# Changing a minibinder against bacterial membrane dipeptidase

The target is a bacterial membrane dipeptidase.

Target sequence: MNSDKHSQLINEIHNESITIDAHFDLLYDVAAQRKLGRKQVIETDHLPNFIKGGWNVIVSSIFLDDADLPEKALRGALNQISCLYREIEESSDKIMLCKTAVDISLAKKSGKIGIMLSFEGVEPLGTDISLLCVFYELGVRMIGLTWSRRNLAGDGCSFNFSEHQMTGGLSEFGLSVIKEAEKLGMIIDVTHINDEGFMDIISHSHQPVIASHSNARVVAKTPRNLTDEQLRKIAASGGVAGINAVSIIASETEKGATTEKLVDHIEHMVSVVGVNHVGLGLDLCDLFNKYSSSDGTDPLSNKTFDILADHGALDELTYALLHRGFGKEDVVKIYGGNMLRVYETVLG

Starting binder: SDEEEEREWYERIAEKKIDYVIRLLAEAAEEGIITREEAEELFREFLRNLYARYKKYITFEELKEIARDGREEFEEVFDAIEELQ

In silico complex, binder last:
Amino acid sequence: MNSDKHSQLINEIHNESITIDAHFDLLYDVAAQRKLGRKQVIETDHLPNFIKGGWNVIVSSIFLDDADLPEKALRGALNQISCLYREIEESSDKIMLCKTAVDISLAKKSGKIGIMLSFEGVEPLGTDISLLCVFYELGVRMIGLTWSRRNLAGDGCSFNFSEHQMTGGLSEFGLSVIKEAEKLGMIIDVTHINDEGFMDIISHSHQPVIASHSNARVVAKTPRNLTDEQLRKIAASGGVAGINAVSIIASETEKGATTEKLVDHIEHMVSVVGVNHVGLGLDLCDLFNKYSSSDGTDPLSNKTFDILADHGALDELTYALLHRGFGKEDVVKIYGGNMLRVYETVLG
Amino acid sequence: SDEEEEREWYERIAEKKIDYVIRLLAEAAEEGIITREEAEELFREFLRNLYARYKKYITFEELKEIARDGREEFEEVFDAIEELQ
Repeated sequence: MNSDKHSQLINEIHNESITIDAHFDLLYDVAAQRKLGRKQVIETDHLPNFIKGGWNVIVSSIFLDDADLPEKALRGALNQISCLYREIEESSDKIMLCKTAVDISLAKKSGKIGIMLSFEGVEPLGTDISLLCVFYELGVRMIGLTWSRRNLAGDGCSFNFSEHQMTGGLSEFGLSVIKEAEKLGMIIDVTHINDEGFMDIISHSHQPVIASHSNARVVAKTPRNLTDEQLRKIAASGGVAGINAVSIIASETEKGATTEKLVDHIEHMVSVVGVNHVGLGLDLCDLFNKYSSSDGTDPLSNKTFDILADHGALDELTYALLHRGFGKEDVVKIYGGNMLRVYETVLG
Repeated sequence: SDEEEEREWYERIAEKKIDYVIRLLAEAAEEGIITREEAEELFREFLRNLYARYKKYITFEELKEIARDGREEFEEVFDAIEELQ
């Protein structure tokens, strides 16, 4: 009786929501697979999970390996974007590029999965801010200044407080990127930046900012997660923090990295800033190990796992939220209504 | 002046965004993905959000004029501009 009620309610939520994942390194995998001669990678390997999970929009971040930096950053970013354009051409009845909130509405109405581009680190710009408008024209709409490494714009945070912490704020270049991105109407993502850079972004931004894939530091102590003060500053901007489903970002222990822990993060964030400032940015990575780990060179891929098996498993989180007492309206906001509000405000 | 140049910059960005969205909605309506009424509602919501973002640099009447110019190019789609207050 209760499981039947929850199943129907889960279906209602997924049908009513415009469900958005604010962070998935989709093109990292697509580019790797296309280099092996594959085509229609999104339709074949990812789309069934997007459909099963009820997803409408995936923000595909552009992430580059350390081995490609700095010299290959621009070309690597252009290659990932080129791969997306080819994928869309190959599967045009099923996926589309989103550059505005109107695109997102049309993606849902047409039954297509919307893909939005973001930077995870601004290394593709090199030293040249004028390139940002070129990437904007190509479809990039969200911009994270750093991954968990230093670049010309600022310092990324480490994954553990026991590691060396870079403590610089934004450079003049980083501040110029913020200014130019806001003039173009790009969303600023504070994920991966260190605490000092976070404060510089907040102090110099004049629009909602997001944390696409960071959890609550009170619940799981890592520099990658947000303090309650940082959450309040994001909320004060009108922004949203997206829940990350990677084991080490959700839990200080492997055993504690569960769907219930994700709900603990959501519950805590809602208690601090209210339901209108929490979203999803799952950061799922396990699929990528099949193709990227053939050389065995990424030690993080061997130390983490995704708490949700894939995008098709979103109903497990939905069930856990409903069981914890979240209502349908709250879940619809968390699943995409809150991010869409920011996208409407910044992108148009 | 710097203020005049900045206002002209935001005007150009608004024009590009309006042109893109008009074309997007006209094509969606022609393909039967949305009705004309749905296109008009989406366009109205888009313009309201665009004005809210750029109102420091663009007056509402200037934004409506930009939108009217785009509408003339795609005239089969819209009455939405006349309904904005």

All structures and outcomes here are computed predictions, not laboratory measurements.

## Trial 1: Y10→F + L25→Y

In the binder's first helix, Y10 rests against target K183, and L25 against target V102. With both changes, predicted binding drops sharply, so the starting design remains the incumbent, the best so far.

The variant cannot be placed reliably on the target. Tyrosine may be too bulky beside V102, or the hydroxyl of Y10 may matter.

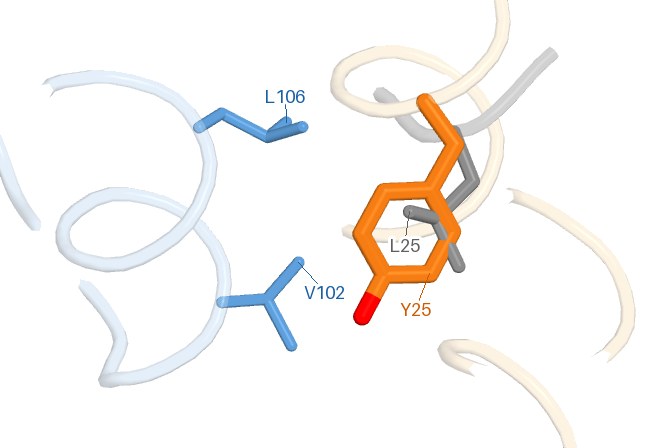
L25→Y overlaid on the earlier pose near target V102 and L106, with the old side chain gray, the new one orange and target residues blue. Each close-up shows one of several predicted models, with close polar atoms joined by dashes; the text counts only contacts that most of the models share.

## Trial 2: Y10→R + I13→L

Binder Y10 leans on target K183, which I13, a helical turn away, only grazes. The predicted call: far worse.

The binder adopts a different pose, where neither new residue keeps a lasting contact. Arginine may be repelled by the positive K183, though its effect cannot be separated from the leucine's.

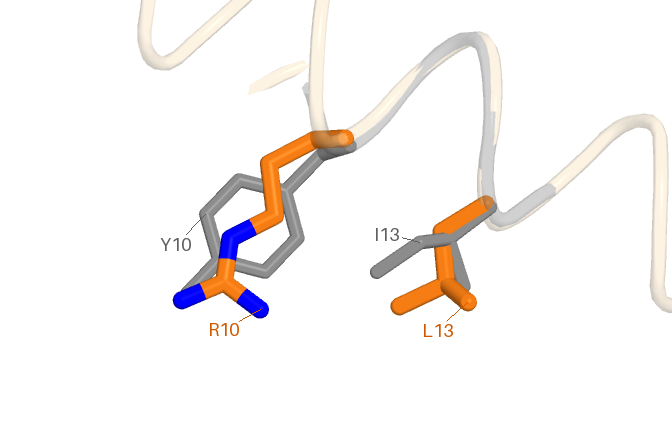
Y10→R + I13→L, with the old binder overlaid on the new pose and no target residue near enough to draw.

## Trial 3: R23→S + F46→Y

Binder R23, in helix 1, has no consistent target partner, while F46, in helix 2, lies against target G348. Taken together, the changes appear to favor predicted binding, and both enter the incumbent.

S23 stays out of contact, but Y46 touches target V102 as well as G348, and binder R53 gains a hydrogen bond to the backbone of target V346. Fuller aromatic packing is a plausible reason, although the serine may contribute indirectly.

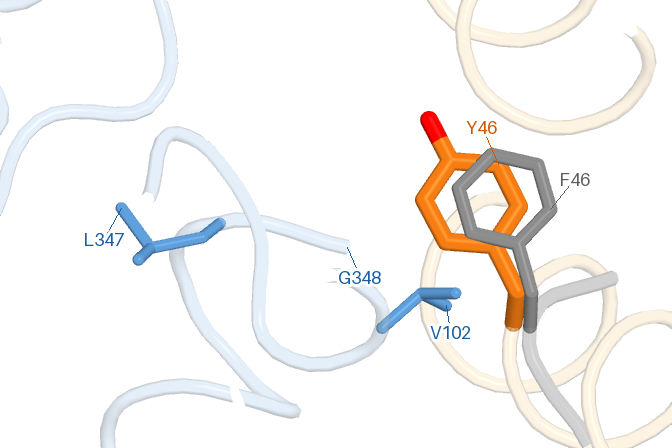
F46→Y beside target V102, L347 and G348.

## Trial 4: Y46→F + R53→F

Binder Y46 touches target V102 and G348. R53, also in helix 2, hydrogen-bonds to target Q207 and the backbones of E182 and V346, and rests against V346. The variant shows poorer predicted binding and is dropped.

F46 keeps the same neighbors. F53 lies against target Q207, T345 and V346, but its ring cannot replace arginine's hydrogen bonds. That may explain the loss, though contacts also shift elsewhere.

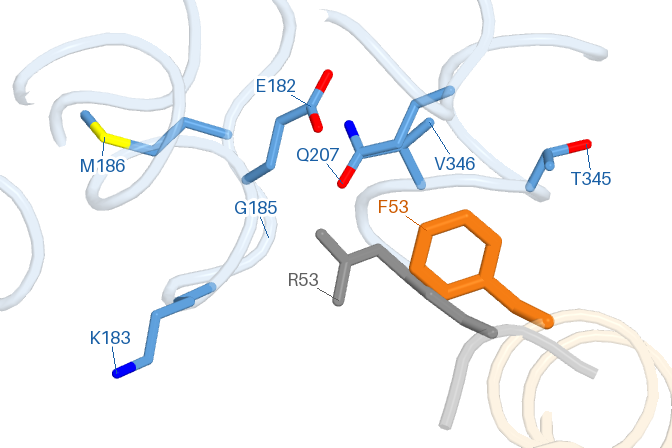
R53→F among target residues including E182, Q207, T345 and V346.

## Trial 5: E38→D + Y46→R

In binder helix 2, E38 forms a salt bridge with target K109, and Y46 covers target V102 and G348. What happens to predicted binding is that it falls steeply.

D38 preserves the bridge. R46 reaches target T100, V102 and G348 and hydrogen-bonds to the G348 backbone, while binder I33 loses target K109 and binder Y54 loses its bond to the target K183 backbone. A charged group may suit the hydrophobic V102 less well than a ring does.

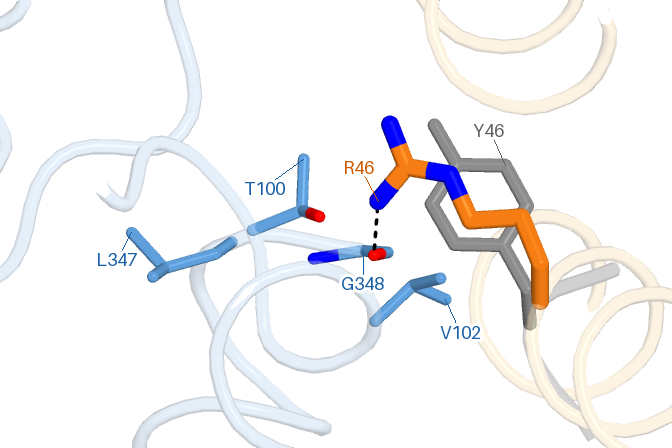
Y46→R beside target T100, V102, L347 and G348.

## Trial 6: Y20→T + R53→K

Binder Y20, in helix 1, spans target K99, T100 and D103 and hydrogen-bonds to D103. Binder R53 bonds to target E182, Q207 and V346. The computed call: much worse.

T20 loses touch with the target, and K53 retains only the V346 backbone bond. New backbone bonds from binder K17 and K56 do not compensate. Threonine is probably too short, and lysine lacks arginine's broad array of hydrogen-bond donors; either could account for the drop.

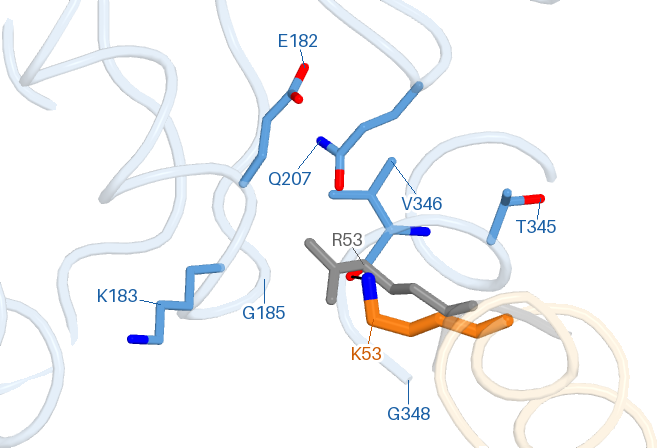
R53→K among target residues including E182, Q207 and V346.

## Trial 7: A29→V + A67→M

Neither binder alanine, A29 in helix 1 or A67 in helix 3, maintains contact with the target. As a pair, the changes appear to favor modelled binding, and the incumbent now carries them alongside S23 and Y46.

V29 and M67 also stay off the target. Elsewhere, binder V21 meets target V102 and binder K56 bonds to the backbone of target H206, while binder R53 releases target V346 and binder Y54 loses its bond to target K183. The larger side chains may adjust how the binder's helices sit together, but the contacts offer no clear explanation.

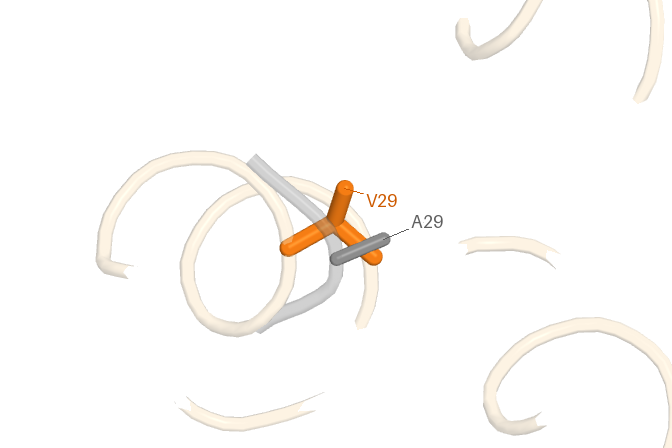
A29→V, with no target residue near enough to draw.

## Trial 8: A28→D + R53→L

Binder A28, in helix 1, sits against target L106, and R53 hydrogen-bonds to target Q207 and the E182 backbone. The variant shows far poorer predicted binding.

No dependable pose emerges. The changes plausibly create opposite mismatches: a charge against a hydrophobic leucine, and a hydrocarbon facing polar partners.

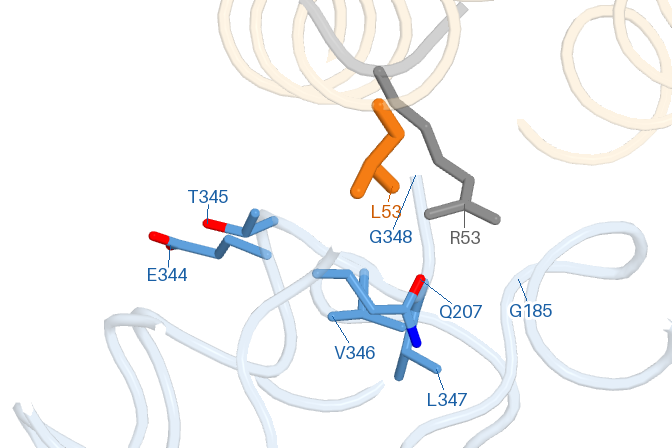
R53→L overlaid on the earlier pose, near target residues including Q207, T345 and V346.

## Trial 9: Y10→W + R53→M

Binder Y10 contacts target K183, while R53 bonds to target E182 and Q207. With these changes, expected binding goes down.

W10 still meets K183. M53 settles against target T345 and V346 without hydrogen bonds, and binder K56 lets go of target H206. As with phenylalanine at position 53, nonpolar contact seems a poor exchange for polar bonds, though the tryptophan may share responsibility.

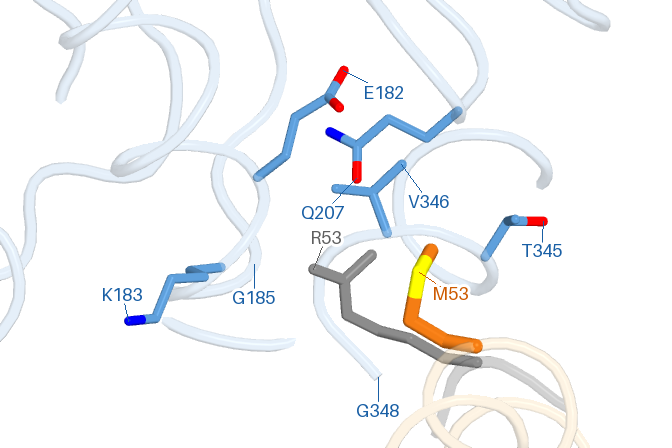
R53→M among target residues including E182, Q207, T345 and V346.

## Trial 10: L50→M + K56→R

Binder L50, in helix 2, has no regular target contact, and K56, in a loop, bonds to the backbone of target H206. The modelled call: worse.

M50 merely brushes target G348, and R56 skims H206 without the bond. Losing it may outweigh the gains elsewhere, which include a salt bridge from binder E6 to target K183 and a hydrogen bond from binder K17 to target Y136.

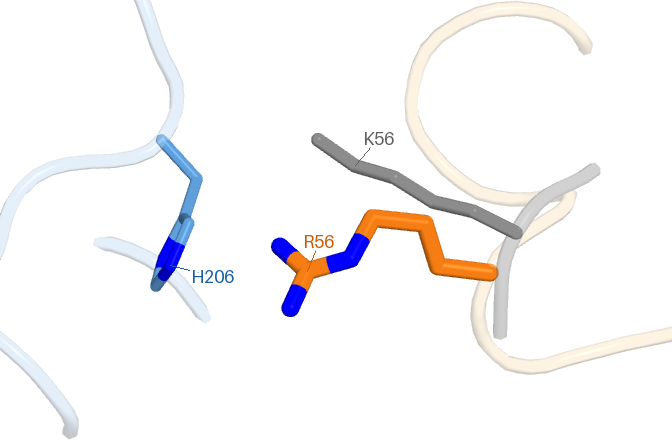
K56→R beside target H206.

## Trial 11: Y10→Q + Y20→W

Binder Y10 lies along target K183, and Y20 covers target K99, T100 and D103, bonding to the last. Together, the changes appear to disfavor predicted binding strongly.

Q10 bonds to the K183 backbone, and binder E6 gains a salt bridge with that residue, but W20 keeps only K99. Since threonine also loses T100 and D103, tyrosine's shape and hydroxyl probably suit position 20. Removing the ring at position 10 may add to the cost.

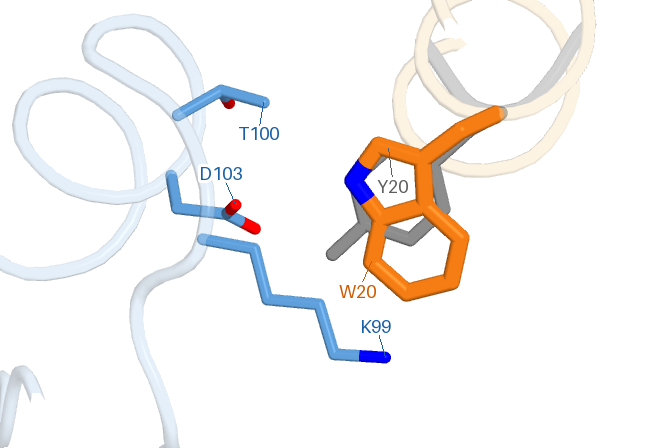
Y20→W beside target K99, T100 and D103.

## Trial 12: K16→Y + K17→V

In binder helix 1, K16 forms a salt bridge with target E137, and K17 hydrogen-bonds to the backbone of target L184. The variant shows much poorer computed binding.

Y16 contacts target Y136 and E137, replacing the charge pair with a hydrogen bond. V17 hardly reaches Y136, and binder R53 trades target Q207 for V346. This region likely prefers long, positive side chains, which can reach both a carboxylate and a backbone oxygen.

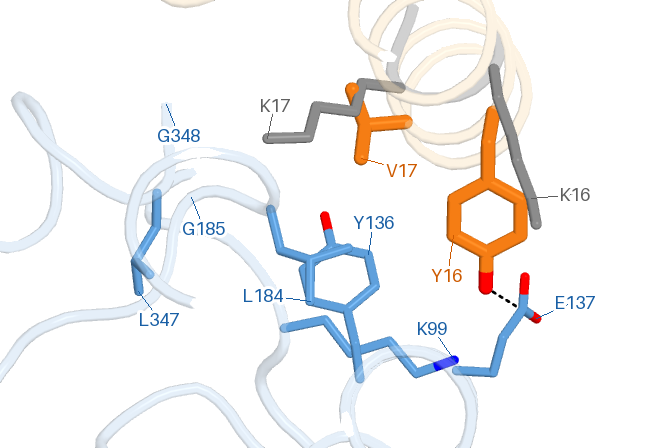
K16→Y + K17→V near target residues including Y136, E137 and L184.

## Trial 13: K17→L + Y54→M

Binder K17 bonds to the target L184 backbone, while Y54, in helix 2, lightly touches target K183. What happens to modelled binding is that it declines.

L17 only grazes target Y136, and M54 has no persistent partner. Despite some new contacts along helix 2, binder R53 loses target E182 and Q207, and binder K56 loses target H206. Like valine, leucine cannot supply the side-chain hydrogen bond of K17, which may help hold this polar network in place.

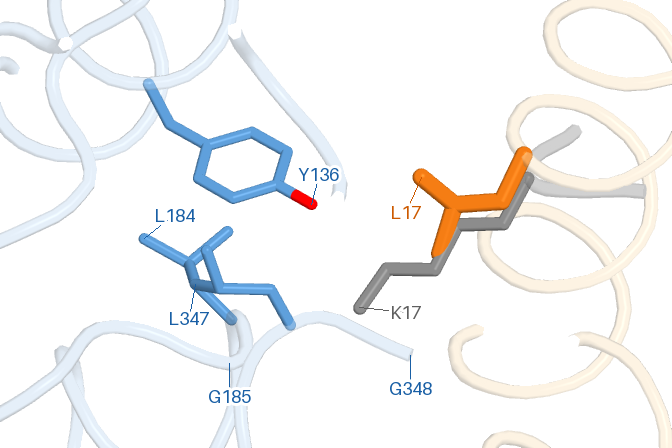
K17→L near target residues including Y136 and L184.

## Trial 14: W9→Y + L42→V

Binder W9, in helix 1, covers target K183 and L184. L42, in helix 2, makes glancing contact with target V102, S105, L106 and K109. The predicted call: worse.

Y9 keeps K183 and hydrogen-bonds to target E180, but gives up L184. V42 sits against V102, while binder V21 loses that residue and binder K56 loses target H206. Reduced hydrophobic coverage from the smaller side chains is a possible cause.

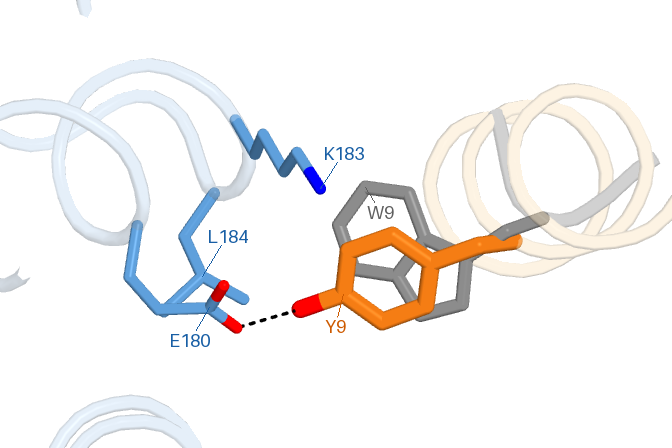
W9→Y beside target E180, K183 and L184.

## The final design: R23→S + A29→V + F46→Y + A67→M

The incumbent from trial 7 is the best overall. It is predicted to bind better than the start, with a confidently modelled interface.

Final binder: SDEEEEREWYERIAEKKIDYVISLLAEAVEEGIITREEAEELFREYLRNLYARYKKYITFEELKEIMRDGREEFEEVFDAIEELQ

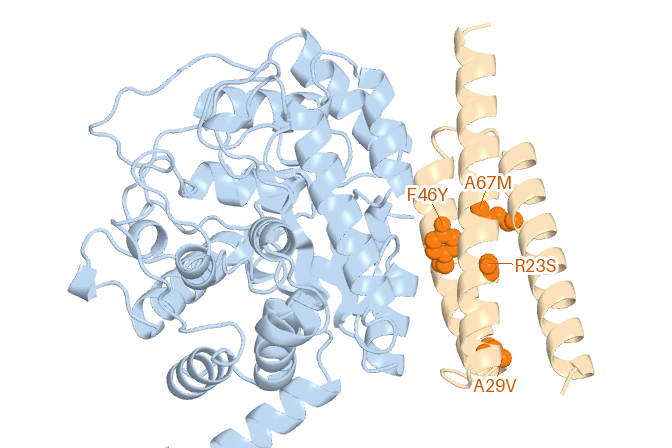
The final complex, with the target pale blue, the binder pale orange and side chains that differ from the start as orange spheres.

## What this target wants

The predictions favor nonpolar side chains over target V102 and L106, supplied by binder V21, L24, L25, A28 and I34, with tyrosine at position 46. They also favor keeping binder W9 and Y10 against target K183, and binder Y20 across target K99, T100 and D103.

Around this packing, they favor long, positive side chains: binder K16 for target E137, K17 for the target L184 backbone, R53 for target Q207 and the E182 backbone, and K56 for the target H206 backbone. Away from the interface, binder V29 and M67 are favored together.

The predictions argue against placing charges beside the hydrophobic patch, replacing the aromatics of helix 1, or exchanging hydrogen-bond donors for nonpolar groups. Even swaps between lysine and arginine at positions 53 and 56 accompany losses. Because the changes come in pairs, each single-position preference remains an inference.